The target was a CobQ/CobB/MinD/ParA nucleotide binding domain-containing protein from Pseudomonadota.

Its sequence: MKSILVVHGDKGGVGKSTFAALVADYAVHTFGKAALVEGDSTIFDVAPRFENTKDMNIMAVDLARPDMSEDAIVALFDEIERGVDGDSHIIINTPASAGKTLDAQADLIVPAIEGLGYKLVVCWMVDVGEDSARLSMQSKICELADLKVAVRNTRLKSVDALPWATHKARTAWLQSGGLEVTLPGLTERVVSKLREIQMPLSEIVTADVGLSVIERQAVKRWVDTAWAEGVAPIYQTLGE

The starting nanobody, numbered sequentially along the chain: EVQLVESGGGLVQAGGSLRLSCVASGITGPLSSLAWYRQPPGNERDWVATIFKDLTMYADSVKGRFTVSRDNAKNTLYLQMNSLEPEDTATYYCWDHRRQIWGQGTLVTVSS

Structure prediction before any mutation:
């Protein structure tokens, strides 16, 4: 079974690129290959980590075009059909403003994904701001997904301290069959250093990349936890 | 220490061509994702083009007229600008998002 996994949240700064990097890395490790779509034409946040990863097929489209949303979606599927073998999981890293583009064309996207033999997974990042919970209730693409996943980003606050924990959006999410997963926190000191390191996050523990021994072990523990608690449950729910 | 230095700007007549260069120093290994931005006089910086490996993306205003490329042997990024218009008058900057560094810029003036 193959999936198109959209890393979403409609807000900047909620951890989308970090989560997308962890998912893409997991997919290559677990399935032997994957495809990554960068949805921001101005900034490639995830792809540089996989520049030397042979089994990662890297593509780009501009998904931040709500005034040209049909053209953006046609370009996305043209890239997928042209560039991805039919046996690869696909991870899409969306820009902060992609929600309007995706929702405007959800009635085109969902049948196209089904026609290509994929499952649509939407990973919705929730963080310390209430807006991500509120906006999740307005997302048409989440509503139509085969699986929707709330990714609880605990970089700044624990799961129980996020607005999501007591929000009516969470109740609706769970009642409609939505999944919850957790992205563990990592200290800002290490996070800022990781921003400058151009390799898969799982490979950092064995690399001489300007981190101390304890910092590399902290990254390894963080990746292992993120995979076990944040990523693997998604693919297990899909029967992978 | 990574530094970006742009060159190749100048005065050119409308319809003409220029080639800009961005030389990166202090980078170990191949160049990563780099972008060209431009700042018209009195305006904000606007995105122009991005290159990562062989993948290229362009702003609508420059598609078909501008081409971004790189020479890994020289650690140099290029912006070939054809069919220049007065609206292309701006200071052009090279940007490395990963490292959050700008070059100093190179001025392009397109006269009518």

Every structure and change in binding described here was computed, and none was measured.

We began with T50I+L55Y, both in the binder's CDR2. Thr50 had hydrogen-bonded to the backbone of target Ser41 and Thr42, while Leu55 had rested against target Phe44, Ile58 and Met59. The verdict was a predicted loss against the starting design, our baseline. The mutant could not be placed reliably on the target. Isoleucine lacks threonine's hydroxyl, and tyrosine may have crowded the hydrophobic patch, so either could have been responsible.

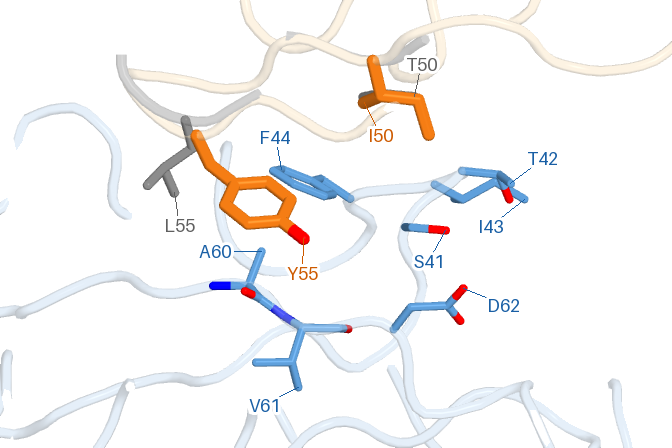
T50I+L55Y laid onto the earlier pose near target Ser41, Thr42 and Phe44, with old side chains gray, new ones orange and target residues blue. These views use one predicted model apiece and draw its polar contacts as dashes; some don't hold up in repeat predictions, and the text doesn't count them.

Next came F52V+L55M. Binder Phe52 had nestled among target Phe44, Ala47, Pro48, Glu51 and Ile58, sharing Phe44 and Ile58 with binder Leu55. The prediction flagged this pair as probably looser than the baseline. No dependable complex emerged. Valine was perhaps too small to fill the ring's space, though the more flexible methionine may also have contributed.

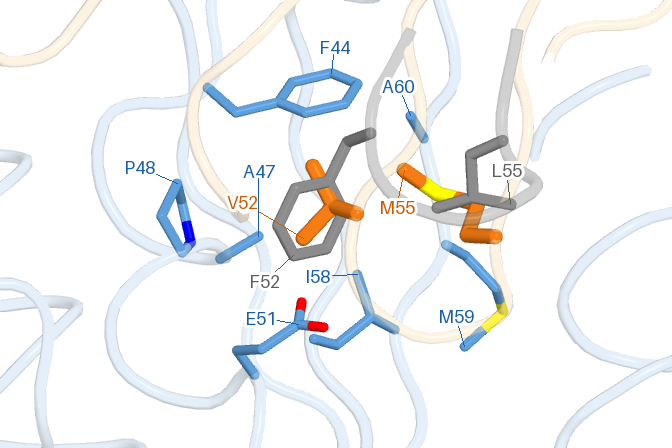
F52V+L55M beside target Phe44, Pro48, Ile58 and Met59.

T50K+M57R replaced the binder's backbone-bonding Thr50 along with Met57, which had lain against target Ser41, Ala60 and Val61. When binding was examined, the computed result was a loss relative to the baseline. The pose was uncertain, but two long, positive side chains plausibly fitted poorly where neutral ones had sat close to the target.

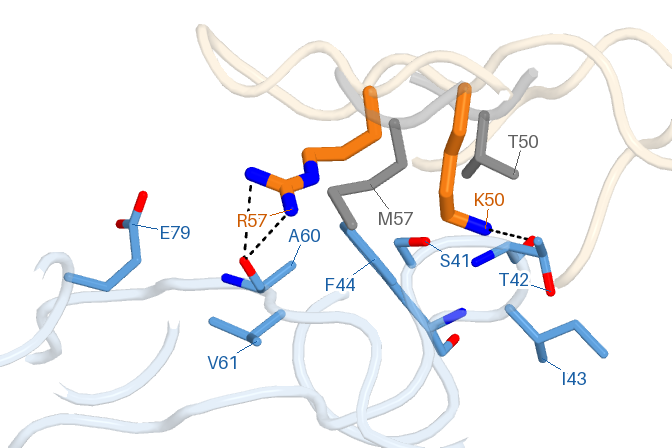
T50K+M57R near target Ser41, Thr42, Ala60 and Val61.

T50D+H97Y paired another substitution at Thr50 with one in CDR3, where His97 had touched target Ile43 and hydrogen-bonded to target Asp45. For this mutant, the model expected binding to fall. It offered no trustworthy contacts. A charged aspartate cannot donate a hydrogen bond as threonine can, which may have mattered, although the tyrosine's share remained unknown.

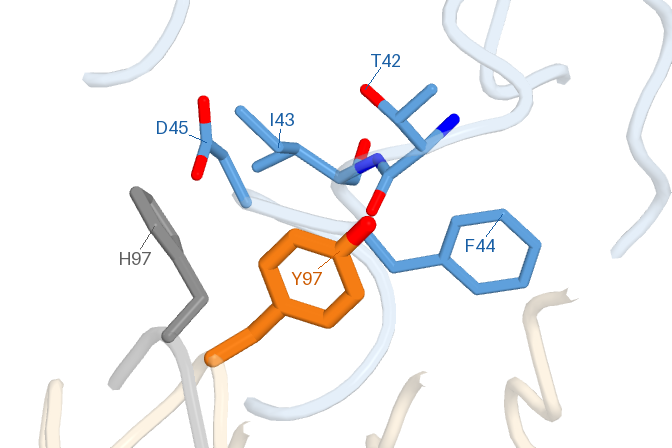
H97Y laid onto the earlier pose near target Ile43 and Asp45.

In K53L+R98E, two basic binder residues changed. Lys53 had leaned on target Glu51 and hydrogen-bonded to its backbone, and Arg98 had bonded to target Gln198 and the backbone of Glu196. The computed verdict was a loss, with no clear placement. Giving up those bonds, and two positive charges near target glutamates, was a likely cause.

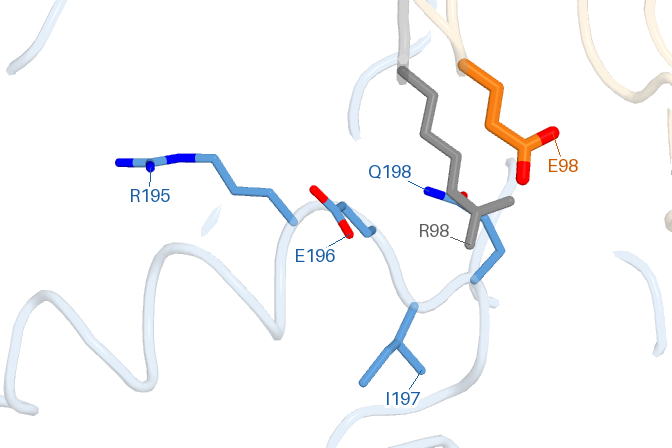
R98E beside target Arg195, Glu196, Ile197 and Gln198.

L31Y+S32R took us to CDR1, where Leu31 had made no consistent contact and Ser32 had only grazed target Glu51 and Gln198. This mutant was predicted to be probably looser than the baseline. Its position was unresolved, and the sparse original contacts explained little. The added bulk may have disturbed the loop.

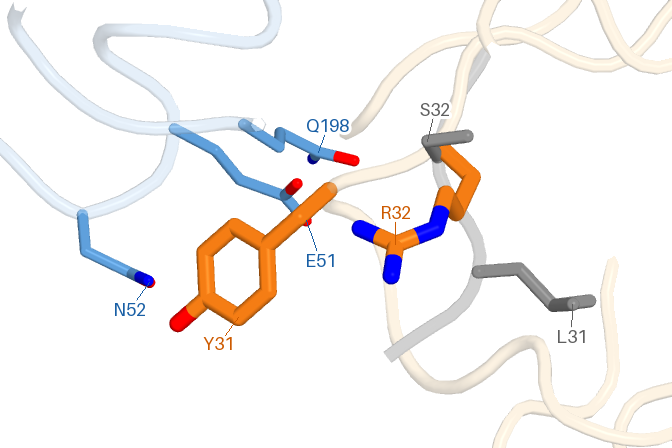
L31Y+S32R laid onto the earlier pose near target Glu51, Asn52 and Gln198.

H97D changed just the histidine that had contacted target Ile43 and Asp45. Here the modelled result was a gain in binding, and H97D entered the baseline. Yet the new Asp97 lost both interactions and sat near the like charge of target Asp45, which should ordinarily repel it. The contacts did not explain this gain.

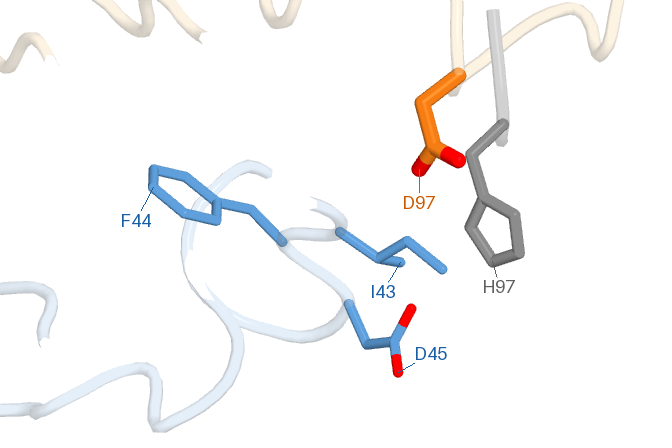
H97D beside target Ile43, Phe44 and Asp45.

On that background, T50F+F52A added a ring at one CDR2 position and removed one at another. Thr50 had retained its bond to the backbone of target Ser41, and Phe52 all five of its partners. The model expected binding to fall sharply, and found no convincing pose. Crowding at position 50 and a cavity at 52 were both plausible.

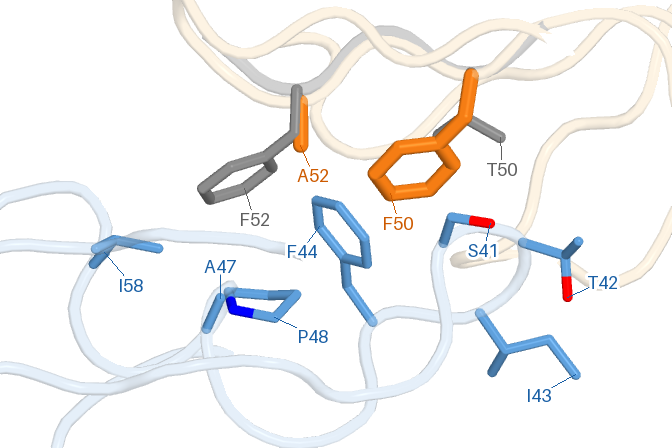
T50F+F52A laid onto the earlier pose near target Ser41, Phe44 and Pro48.

F52Y simply added a hydroxyl to the binder ring that had sat among target Phe44, Ala47, Pro48, Glu51 and Ile58. The verdict was a large predicted loss, without a reliable structure. Because this substitution stood alone, it suggested that the mostly nonpolar pocket had no room, or no bonding partner, for that hydroxyl.

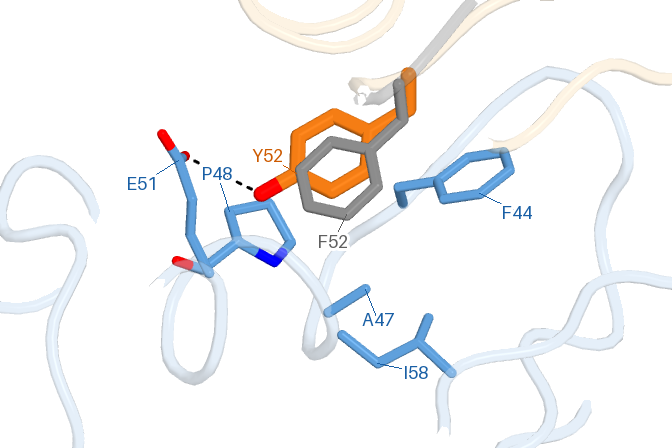
F52Y among target Phe44, Ala47, Pro48, Glu51 and Ile58.

F52K exchanged the same pocket-filling ring for lysine. The prediction flagged it as probably far looser than the baseline. No new contacts could be assigned, but burying a charge among largely nonpolar residues was presumably costly, even with target Glu51 nearby.

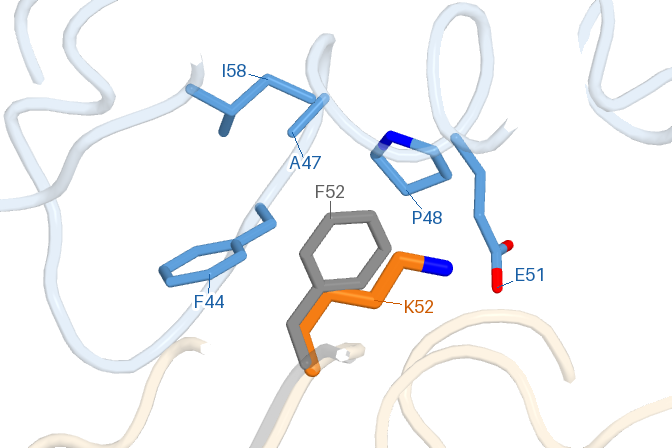
F52K laid onto the earlier pose near target Phe44, Glu51 and Ile58.

F52M offered those same target residues a flexible hydrophobic chain. Computed binding showed a large loss relative to the baseline, and the pose was again uncertain. Hydrophobicity alone was apparently not enough, and the site seemed to need phenylalanine's flat, rigid shape.

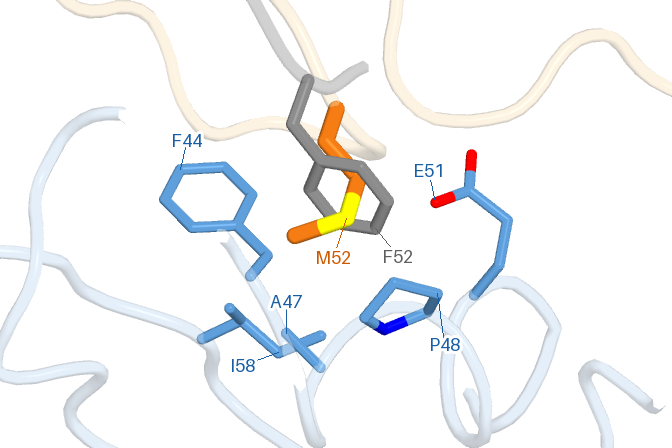
F52M among target Phe44, Ala47, Pro48 and Ile58.

R98N shortened binder Arg98, which in this baseline had only rested against target Gln198. The model expected binding to hold, and the baseline kept its arginine. Asn98 made the same contact, suggesting that arginine's length and charge added little in this setting.

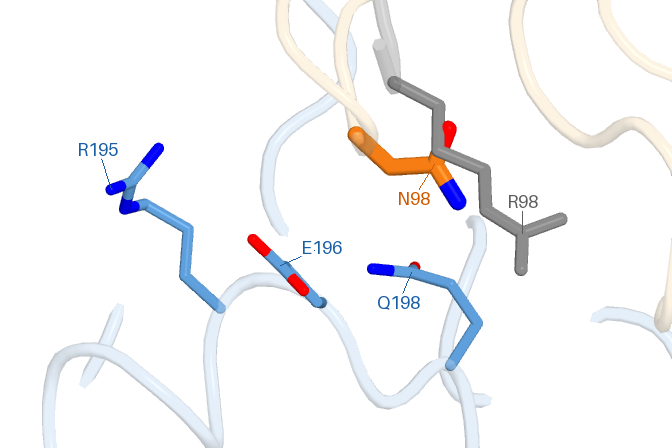
R98N near target Arg195, Glu196 and Gln198.

S33E+K53S altered binder Ser33, which had brushed target Phe44, and Lys53, the partner of target Glu51. The predicted verdict was a heavy loss, with no credible complex. Serine probably could not reach the backbone that lysine had bonded, and the added glutamate may have been unwelcome near the target's acidic residues. The two effects could not be separated.

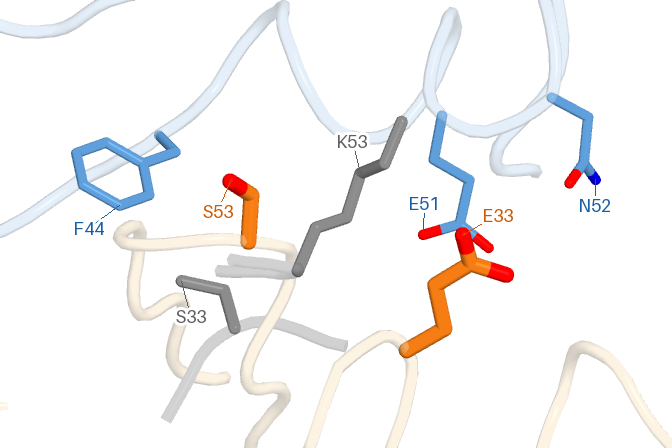
S33E+K53S near target Phe44, Glu51 and Asn52.

D97T removed the binder's negative charge from beside target Asp45. The model flagged this mutant as probably much looser than the baseline and could not settle on a pose. Relieving the apparent repulsion had not helped. Aspartate may have supported the shape of CDR3, but the contacts gave no answer.

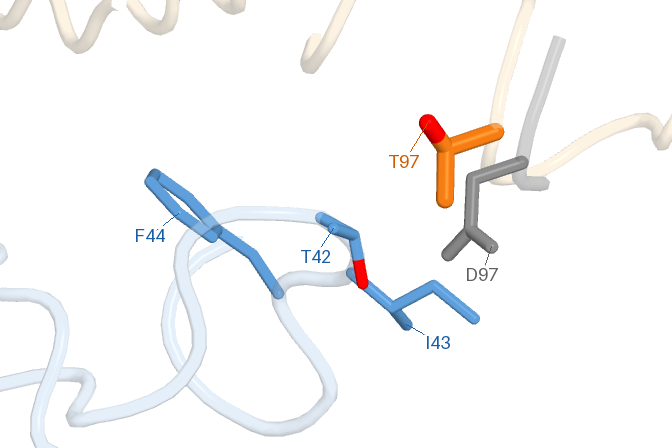
D97T beside target Thr42, Ile43 and Phe44.

F52R+K53Y replaced neighbours in CDR2, the ring that had filled the pocket by target Phe44 and the lysine that had held target Glu51. Binding, as modelled, fell far below the baseline, leaving no dependable contacts. That matched the other Phe52 substitutions, although losing the lysine's hydrogen bond could have added to it.

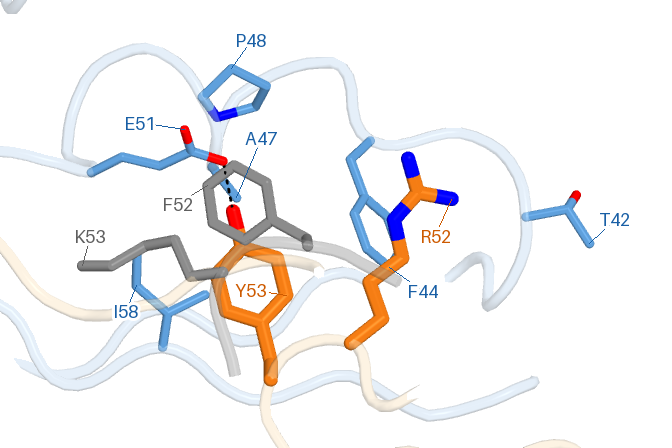
F52R+K53Y near target Phe44, Pro48, Glu51 and Ile58.

M57T+R98W involved two binder loops. Met57 had lain against target Ser41, Ala60 and Val61, and Arg98 against target Gln198. For this pair, the model expected binding to rise, and both substitutions joined the baseline. Thr57 touched Ser41 and hydrogen-bonded to its backbone, while Trp98 spread across target Pro48, Arg49, Arg195, Ile197 and Gln198. Elsewhere, binder Thr50 traded its Ser41 bond for contact with target Phe44, and binder Asp97 met target Ile43. The broad indole ring, the new hydrogen bond, or both could have explained the gain.

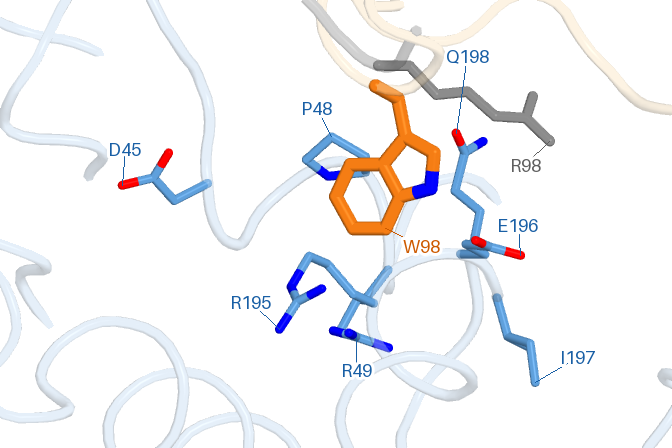
R98W among target Pro48, Arg49, Arg195, Ile197 and Gln198.

P30N+S33Q returned to CDR1. Pro30 had lightly touched target Glu51 and Gln198, and Ser33 had skimmed target Phe44 and Pro48. The verdict was a large predicted gain, and both were carried forward. Asn30 made no lasting contact, but Gln33 lay against target Ile43 and Phe44 and hydrogen-bonded to the Phe44 backbone. Binder Trp47 gained a bond to the backbone of target Thr42, and Asp97 no longer sat close to target Asp45, while Thr50 and Trp98 let go of target Phe44 and Arg49, respectively. Glutamine's reach was an appealing explanation, though removing proline may also have let the loop resettle.

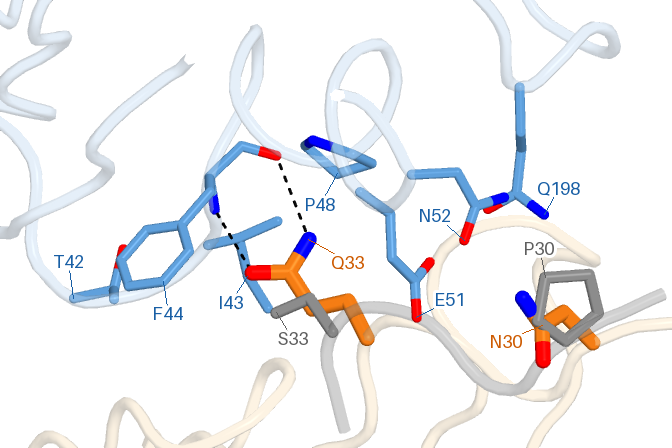
P30N+S33Q near target Ile43, Phe44, Glu51 and Gln198.

The best design overall therefore carried P30N+S33Q+M57T+H97D+R98W and was predicted to bind far better than the start.

Its sequence: EVQLVESGGGLVQAGGSLRLSCVASGITGNLSQLAWYRQPPGNERDWVATIFKDLTTYADSVKGRFTVSRDNAKNTLYLQMNSLEPEDTATYYCWDDWRQIWGQGTLVTVSS

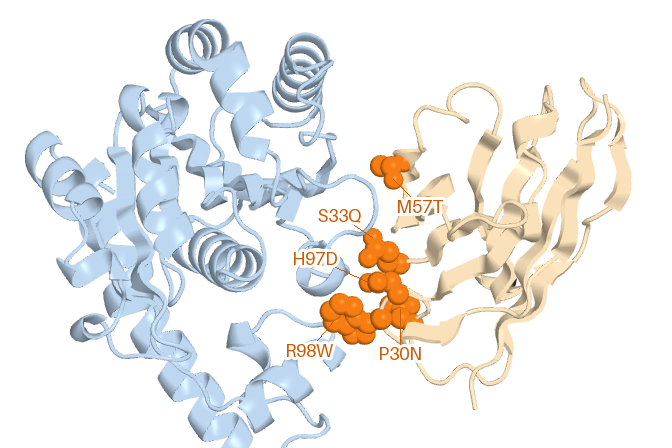
The whole final complex, with the target pale blue, the binder pale orange and side chains that differ from the start as orange spheres.

So what did this target want from a binder? The predictions favored a hydrophobic centre, with binder Phe52 fitted among target Phe44, Ala47, Pro48 and Ile58, and Leu55 alongside. They also favored neutral side chains that could hydrogen-bond to the backbone of the target's Ser41 to Phe44 loop, a job shared by binder Gln33, Trp47, Thr50 and Thr57.

Around that centre, the preferred design held target Glu51 with Lys53 and Ser32, and formed a salt bridge from framework Asp60 to target Arg65, despite binder Lys63 nearby. Its broad Trp98 covered target Glu196 to Gln198. Position 97, against target Ile43, did best as aspartate, for reasons that stayed unclear.

The clearest things to avoid were replacing Phe52, even with tyrosine or methionine, and exchanging Asp97 for threonine. More tentatively, since those substitutions came in pairs, the predictions argued against bulk or charge at position 50, losing Lys53, enlarging positions 31 and 32, and placing glutamate at 33 or 98.